A lone phenylalanine lies among the threonines, valines and lysines of this binding site, a surface built mostly of strands. The target is a subtilisin inhibitor domain-containing protein from Actinokineospora, and the binder is a nanobody.

Target sequence: MAAEPGASFVLTTQWLNSGNTKAAILNCDPTDGSTHADPQAACDALKSVNADFDALPDTSRPCPYNYDPVVVTAKGDWYGDYVFFTREYSNQCVAIVSSNDVFGY

Starting nanobody: QVQLVESGGGLVQAGGSLRLSCAASGNIRNIHNMGWYRQTPGSQRELVATIYPDDNNYAGNTNYVDSVKGRFTISGDNAKNTVYLQMSSLKPEDTAVYYCNLLSVSATTGDIENYWGQGTQVTVSS

Modelled complex:
């Protein structure tokens, strides 16, 4: 069987007004089994900051100004270390852009 | 099959407190979070609070909508598969049917399943 990935996350986005939720699987090294939109790019972004989600760089794309707040979570294992991250953003676009597209799925 | 049963609702005067409980039973797998939602007639359910369990406990992994921050506390007991909502400083606008939710996410496919309780009425009189 294939080896366990070096990192594995369940990523979620929850819209606070409705509670509606989207999820994605992000596996790194290898990315097989990921459901994320661009798993290798997300893994590369996380590697550049050693899974410190607060340190992810902003991707310079514009977002609408609407207030439709979301909470994102990342729960998983980063090369043997448990990681849990959560943060609120003013809308989904801001969550994606502010996380270097890690929460883009 | 998962079943959720809420309890603890009732009538309370403004400024009062209530504690809601939600017991989960059945084949509970891949729990990602549990939460409380509320609904008034003619409106959609809205999120109140979410708790994200981990291997150790629920502490520190919570989220609240702004209207309840500082007044409501969500907590959990993994051994009983039960979450609680401690409501303090209740206001008439907190009057609603409160629903428990369990969200599971498959760690291999990312598939989401939502399970809902039947609701418990909270009424806050002025």
């Amino acid at each position: 069987m294939a080896a366990e990935p070096g990192a594995s996350f369940v990523l979620t986005t929850q819209w606070l007004n409705s509670g509606n939720t989207k999820a994605a699987i992000l596996n790194c090294d290898p990315t097989d089994g990921s459901t994320h939109a661009d798993p290798q790019a997300a893994c590369d972004a996380l590697k550049s900051v050693n899974a410190d989600f607060d340190a992810l760089p902003d991707t310079s794309r514009p977002c609408p100004y609407n207030y439709d707040p979301v909470v994102v979570t990342a729960k998983g294992d980063w090369y043997g270390d448990y990681v849990f991250f959560t943060r609120e953003y003013s809308n989904q676009c801001v969550a994606i852009v502010s996380s270097n597209d890690v929460f883009g799925y | 099959q998962v079943q959720l049963v809420e309890s603890g609702g009732g009538l309370v005067q403004a400024g009062g407190s209530l504690r809601l409980s939600c017991a989960a039973s059945g084949n509970i797998r891949n729990i990602h979070n549990m939460g409380w939602y509320r609904q008034t007639p003619g409106s959609q359910r809205e999120l109140v609070a979410t708790i994200y369990p981990d291997d150790n406990n629920y502490a520190g992994n919570t989220n609240y909508v702004d209207s309840v921050k500082g007044r409501f506390t969500i907590s959990g007991d993994n051994a009983k598969n039960t979450v609680y909502l401690q409501m303090s400083s209740l206001k008439p606008e907190d009057t609603a049917v409160y629903y428990c939710n369990l969200l599971s996410v498959s760690a291999t496919t990312g598939d989401i399943e939502n399970y809902w309780g039947q609701g418990t009425q909270v009424t806050v009189s002025s």

All structures and binding effects here are computed, not measured. Numbering runs sequentially along each chain and follows no antibody scheme. Each variant makes replacements in the incumbent, the best nanobody so far, whose variable loops are called CDR1, CDR2 and CDR3.

## Position 112

Problem: What does Ile112Arg do in CDR3?

Solution: It ranks far lower, and the starting design stays. Ile112 rests against target Thr21, Lys22 and Ala23, whereas the variant has no reliable modelled placement. A long, positive side chain probably suits this lysine-bearing patch poorly.

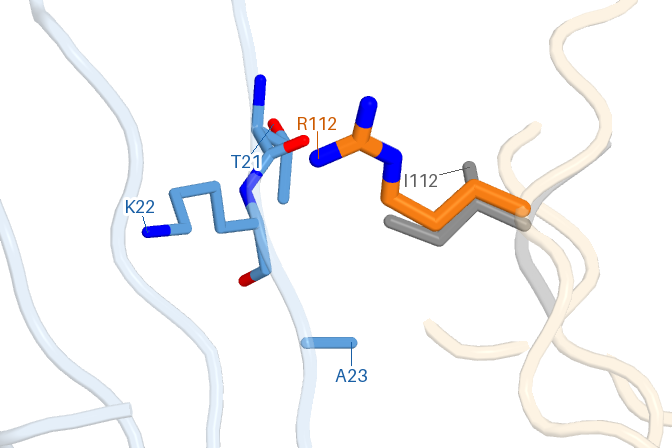
Ile112Arg overlaid on the earlier pose, with the old side chain gray, the new one orange, and target Thr21, Lys22 and Ala23 blue. Throughout, dashed lines are the polar contacts of just the one model drawn; only those that persist from model to model count as bonds in the text.

## Positions 54, 105 and 110

Problem: How does Asp54Ser/Val105Leu/Gly110Met, spanning CDR2 and CDR3, fare?

Solution: The predicted effect is negative, so it is dropped. Serine gives up the aspartate's contact with target Tyr82, and leucine keeps target Ala23 but loses Val10. Methionine settles against target Ala23, Ala24 and Ile25, apparently without compensating.

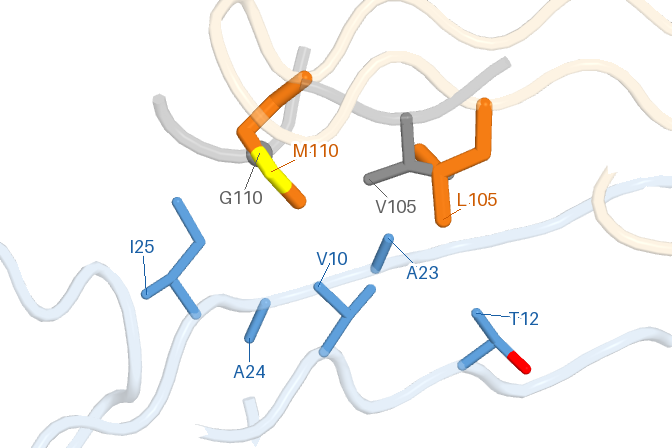
Val105Leu and Gly110Met with target Val10, Ala23, Ala24 and Ile25.

## Position 107

Problem: Does adding a charge to CDR3 with Ala107Glu matter?

Solution: The rank is about the same, and the incumbent stays. Glutamate leans on target Val10, which alanine only grazes, but CDR2 loses contacts with target Lys75 and Tyr82. The changes may cancel.

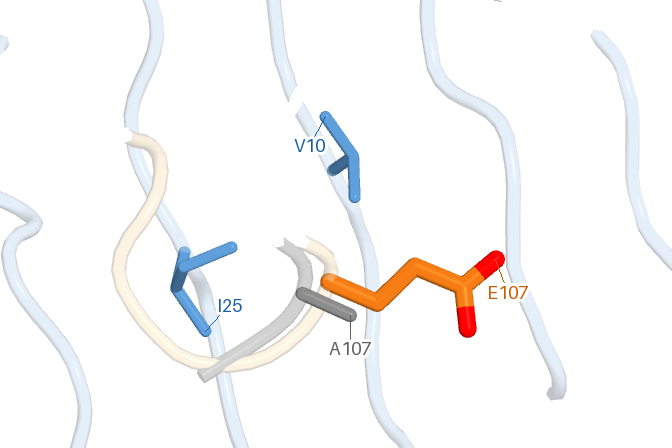
Ala107Glu beside target Val10 and Ile25.

## Positions 32, 54 and 112

Problem: What follows from His32Lys/Asp54Ser/Ile112Leu, one replacement per loop?

Solution: It is expected to hurt badly and is discarded. The original residues meet target Thr12, Tyr82 and the Thr21 to Ala23 stretch, respectively, but the variant cannot be placed with confidence. Repulsion between the new lysine and target Lys75 is one possible cause.

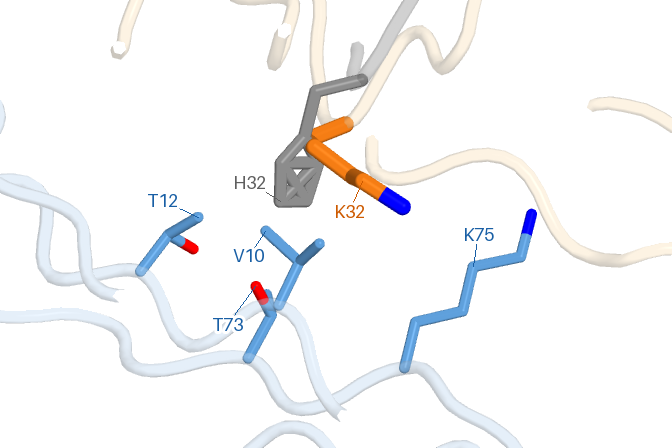
His32Lys with target Thr12, Thr73 and Lys75.

## Position 52

Problem: What happens when Tyr52Ile trades a CDR2 ring for a branched chain?

Solution: The variant ranks higher and becomes the incumbent. Tyrosine touches target Thr73 and Phe84, isoleucine only Phe84. Although binder Asp54 slips off target Tyr82, binder His32 and Asn33 gain hydrogen bonds to target Thr12 and Gln14, respectively. Isoleucine's particular shape may let CDR1 sit closer.

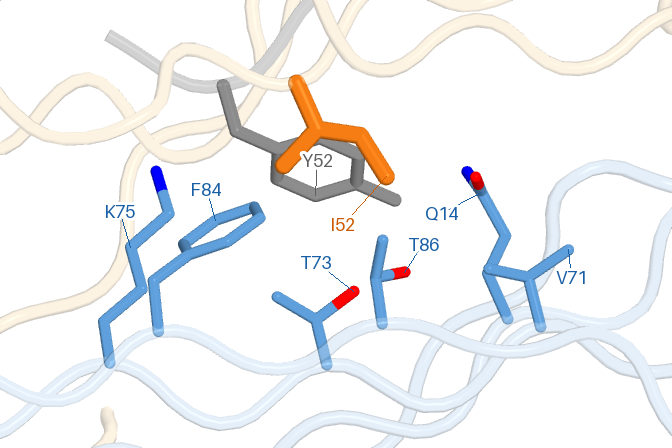
Tyr52Ile among target Gln14, Thr73, Lys75 and Phe84.

## Positions 105, 106 and 112

Problem: How does CDR3 respond to Val105Phe/Ser106Arg/Ile112Leu?

Solution: The predicted effect is strongly negative, and nothing is kept. Phenylalanine meets target Val10 just as valine does, and arginine finds no lasting partner. Leucine holds target Ala23 but lets go of Thr21 and Lys22, a plausible cost that this combination cannot isolate.

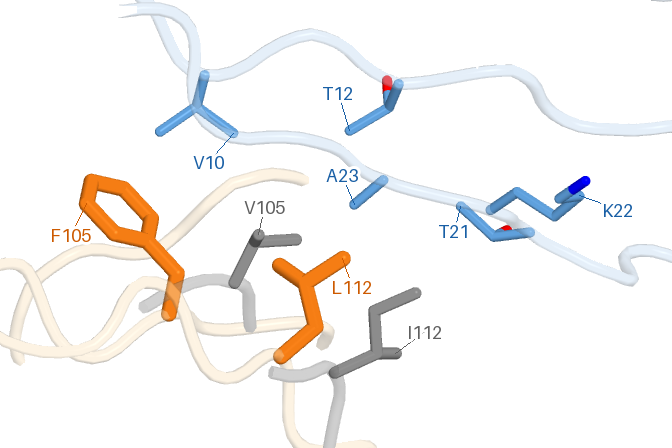
Ile112Leu and Val105Phe with target Val10, Thr21, Lys22 and Ala23.

## Position 32

Problem: Where does His32Asn, a neutral amide in CDR1, rank?

Solution: It is roughly level, so histidine stays. Asparagine preserves the hydrogen bond to target Thr12 and the backbone bond to Lys75, while shedding packing against Thr73 and Lys75. Binder Ile31 gains a backbone bond to target Lys75 as binder Asn33 loses its bond to target Gln14, perhaps an even trade.

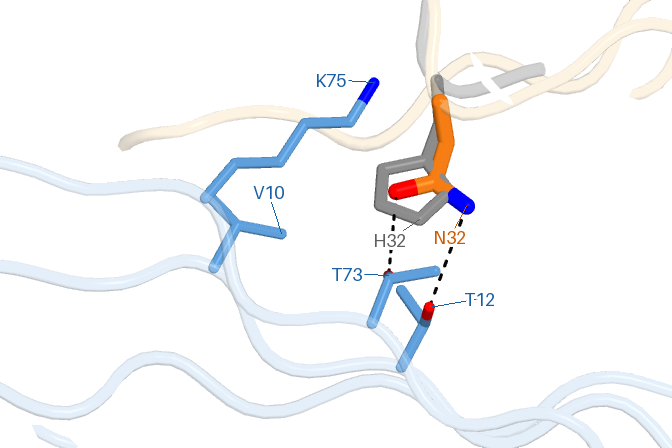
His32Asn near target Thr12, Thr73 and Lys75.

## Position 108

Problem: What comes of making CDR3 more hydrophobic with Thr108Leu?

Solution: Little change is predicted, and threonine remains. Threonine skims target Ile25 and Gly33, and leucine skims only Ile25. There seems to be little surface within reach to bury.

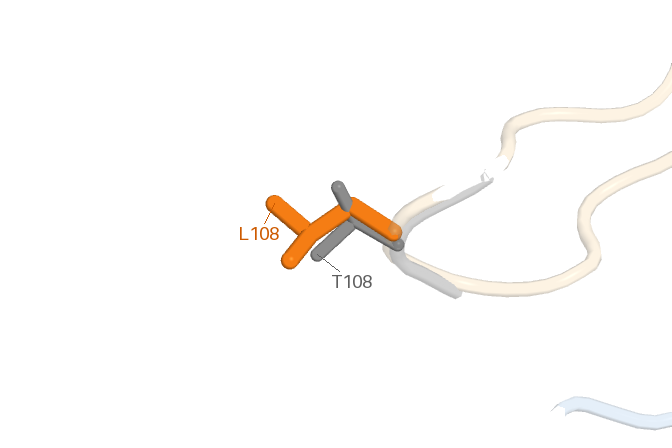
Thr108Leu, with no target residue near enough to draw.

## Position 31

Problem: Does an aromatic ring in CDR1, Ile31Phe, move the ranking?

Solution: Hardly at all, and the incumbent stands. Either residue merely brushes target Lys75, suggesting that this side chain contributes little. Binder Asn33 loses its hydrogen bond to target Gln14 without evident cost.

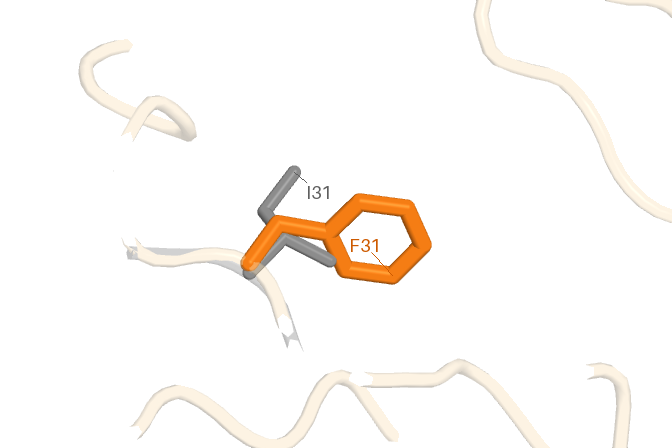
Ile31Phe, with no target residue in drawing range.

## Position 52 again

Problem: How does the isomer swap Ile52Leu compare in CDR2?

Solution: It ranks lower, so isoleucine is retained. Leucine touches target Thr73 as well as Phe84, but binder His32 loses its packing and backbone bond with target Lys75, and binder Asp54 its hydrogen bond to target Tyr82. Moving the branch point apparently unsettles the neighbours.

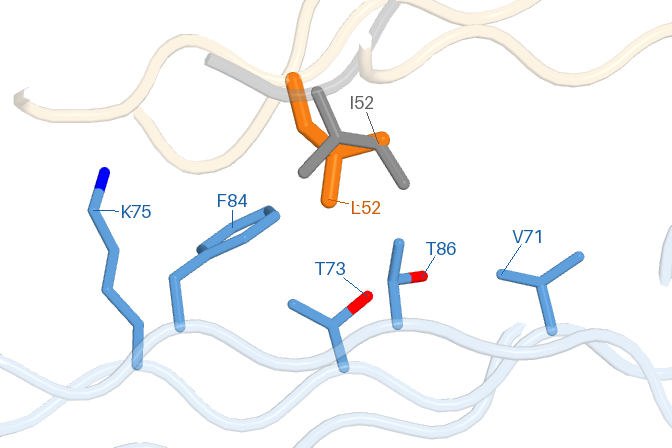
Ile52Leu with target Thr73, Lys75 and Phe84.

## Position 32 again

Problem: What does His32Glu, an acid in CDR1, do?

Solution: It is expected to help, and joins Tyr52Ile in the incumbent. Glutamate keeps the hydrogen bond to target Thr12 and the backbone bond to Lys75, and binder Ile31 adds its own backbone bond to that lysine. Asparagine gives these same contacts without a gain, so the difference may be attraction to the lysine's positive charge, or the survival of binder Asn33's bond to target Gln14.

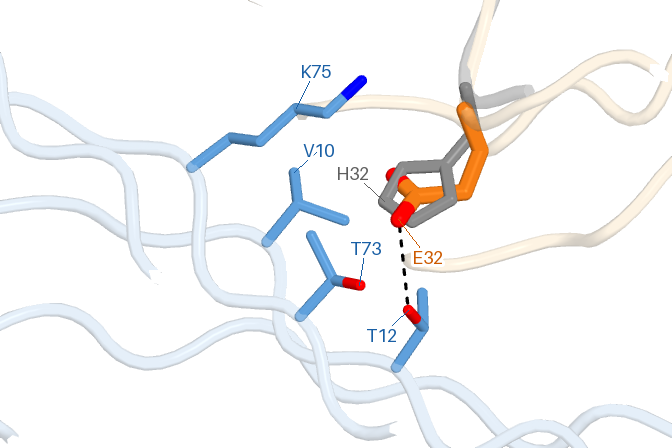
His32Glu beside target Thr12, Thr73 and Lys75.

## Position 105

Problem: What is one extra carbon in CDR3, Val105Ile, worth?

Solution: The predicted effect is about neutral, and valine stays. Isoleucine adds target Thr12 to valine's contacts with Val10 and Ala23. Touching more of the target need not raise a design's rank.

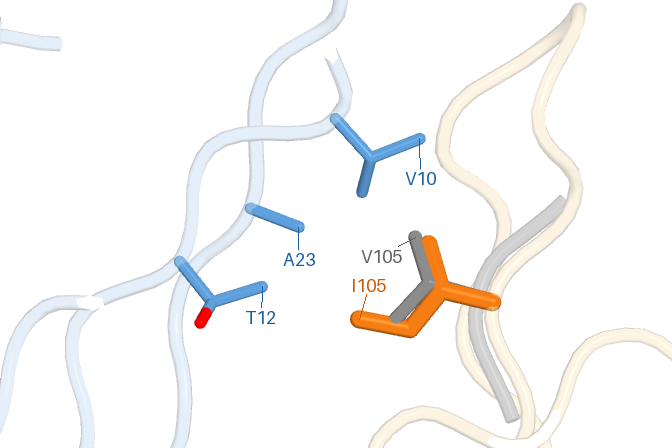
Val105Ile with target Val10, Thr12 and Ala23.

## Positions 31, 33 and 55

Problem: How does Ile31Gln/Asn33Ser/Asp55Met play out across CDR1 and CDR2?

Solution: It roughly ties and is not adopted. The replaced positions lose hydrogen bonds to target Lys75, Gln14 and Tyr82, respectively, though methionine still lies against Tyr82. A new salt bridge from binder Glu32 to target Lys75 may offset the losses.

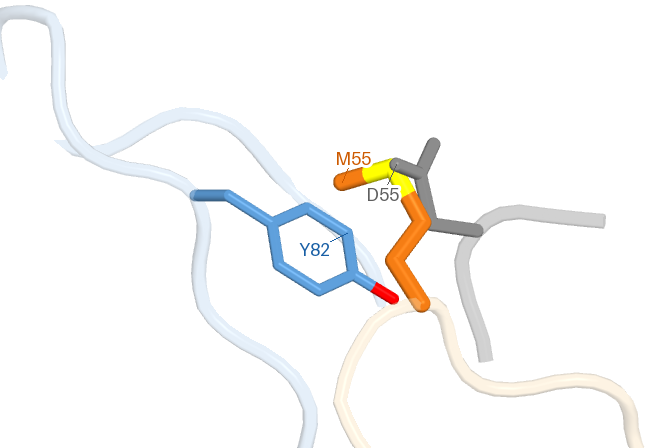
Asp55Met next to target Tyr82.

## Positions 32, 52 and 55

Problem: And Glu32Ile/Ile52Trp/Asp55Asn, in the same loops?

Solution: This variant ranks far lower and is set aside. The nanobody shifts, and its Ile32 touches target Val10 in place of bonding to Thr12 and Lys75. Tryptophan spans target Thr73 and Phe84, while asparagine touches target Tyr82 without the backbone bond. Lost polarity at 32 and added bulk at 52 could both contribute.

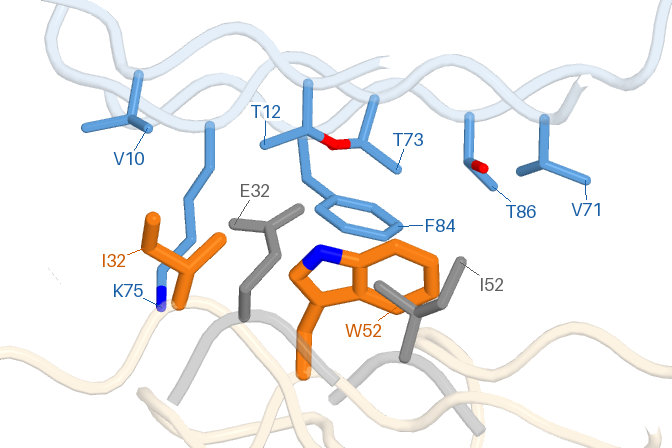
Ile52Trp and Glu32Ile with target Val10, Thr12, Thr73, Lys75 and Phe84.

## Positions 32, 52 and 106

Problem: Which way does Glu32Arg/Ile52Val/Ser106Ile, altering every loop, go?

Solution: It is expected to hurt greatly, leaving the incumbent in place. Arginine lacks glutamate's hydrogen bond to target Thr12 and brings positive charge close to Lys75. Valine touches target Thr73, Phe84 and Thr86, isoleucine makes no stable contact, and the framework loses packing against target Gly19, Val71 and Phe84. Charge repulsion is a likely contributor, though it is not tested alone.

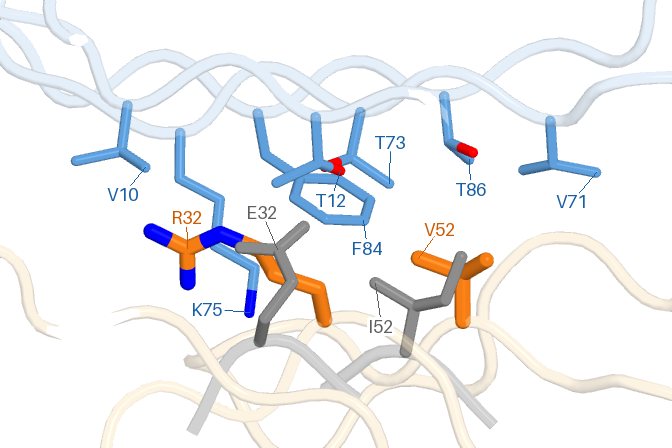
Glu32Arg and Ile52Val with target Thr12, Thr73, Lys75, Phe84 and Thr86.

## Positions 55, 58 and 103

Problem: What results from Asp55Asn/Tyr58Phe/Leu103Met in CDR2 and CDR3?

Solution: The predicted effect is positive, and all three carry forward. Asparagine keeps the backbone bond and packing with target Tyr82, methionine rests on target Thr21 as leucine does, and neither ring at 58 holds a steady contact. The contacts do not explain the gain, and no single replacement can claim it.

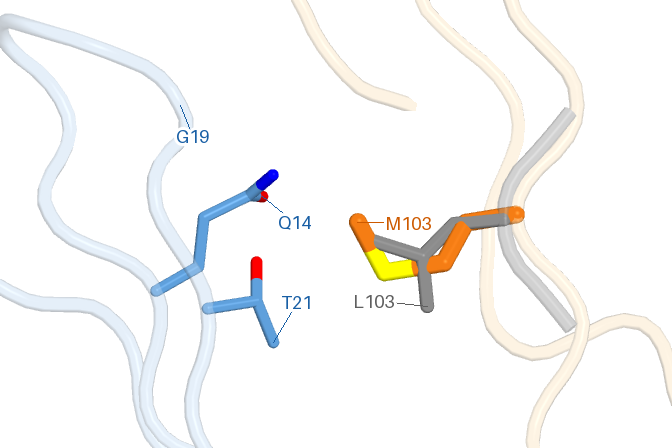
Leu103Met near target Gln14, Gly19 and Thr21.

## Positions 50, 108 and 109

Problem: Where does Thr50Tyr/Thr108Asn/Thr109Val, also in CDR2 and CDR3, land?

Solution: It ranks far lower and is rejected. Binder Thr50 scarcely reaches target Gln14, whereas tyrosine presses on target Leu16 and Val71 and hydrogen-bonds to Glu88. The other two positions remain marginal. Binder Glu32 loses its bond to target Thr12, and framework contacts with target Gly19 and Thr86 vanish, so the ring may be wedging the surfaces apart.

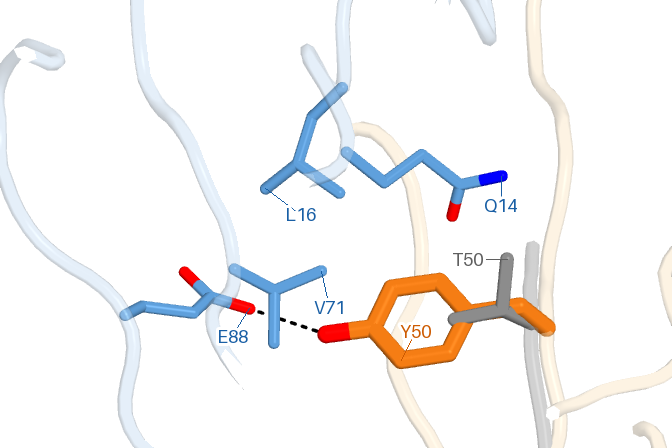
Thr50Tyr among target Gln14, Leu16, Val71 and Glu88.

## What the target wants

The best design is His32Glu/Tyr52Ile/Asp55Asn/Tyr58Phe/Leu103Met. It ranks far higher than the start, and its interface is confidently predicted.

Final nanobody: QVQLVESGGGLVQAGGSLRLSCAASGNIRNIENMGWYRQTPGSQRELVATIIPDNNNFAGNTNYVDSVKGRFTISGDNAKNTVYLQMSSLKPEDTAVYYCNLMSVSATTGDIENYWGQGTQVTVSS

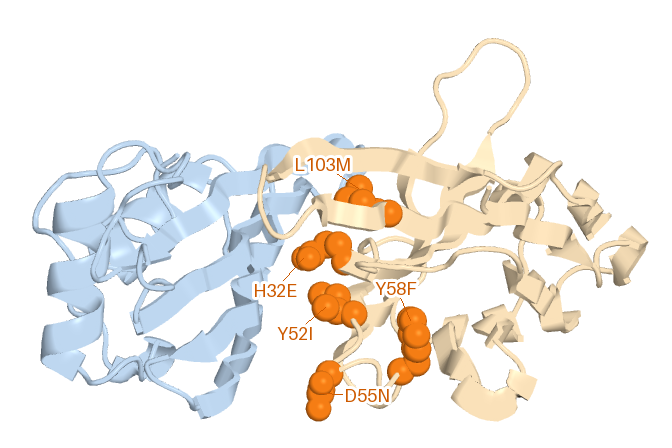
The final complex, with the target pale blue, the binder pale orange, and side chains that differ from the start as orange spheres.

The predictions most clearly favor two binder residues: glutamate at 32, hydrogen-bonded to target Thr12 and close to Lys75, and isoleucine at 52, against target Phe84, where even leucine ranks lower. Around them, binder positions 31, 32 and 53 make backbone bonds to target Lys75, polar residues at 54 and 55 engage target Tyr82, and binder Asn33 and Tyr37 bond to target Gln14.

In CDR3, the favored design lays nonpolar side chains on the strands: Met103 on target Thr21, Val105 on target Val10, and Ile112 across target Thr21 to Ala23. Binder Asn55, Phe58 and Met103 are supported only as a set. The framework also takes part, with Leu47 against target Leu16 and Gly19, Asn61 against target Phe84 and Thr86, and Lys69 salt-bridged to target Glu88.

The predictions disfavor arginine at binder position 112. On the weaker evidence of combined replacements, they also disfavor positive charge at 32, leucine at 112, tyrosine at 50 and tryptophan at 52. Larger side chains at 31, 107 and 108 bring no predicted gain.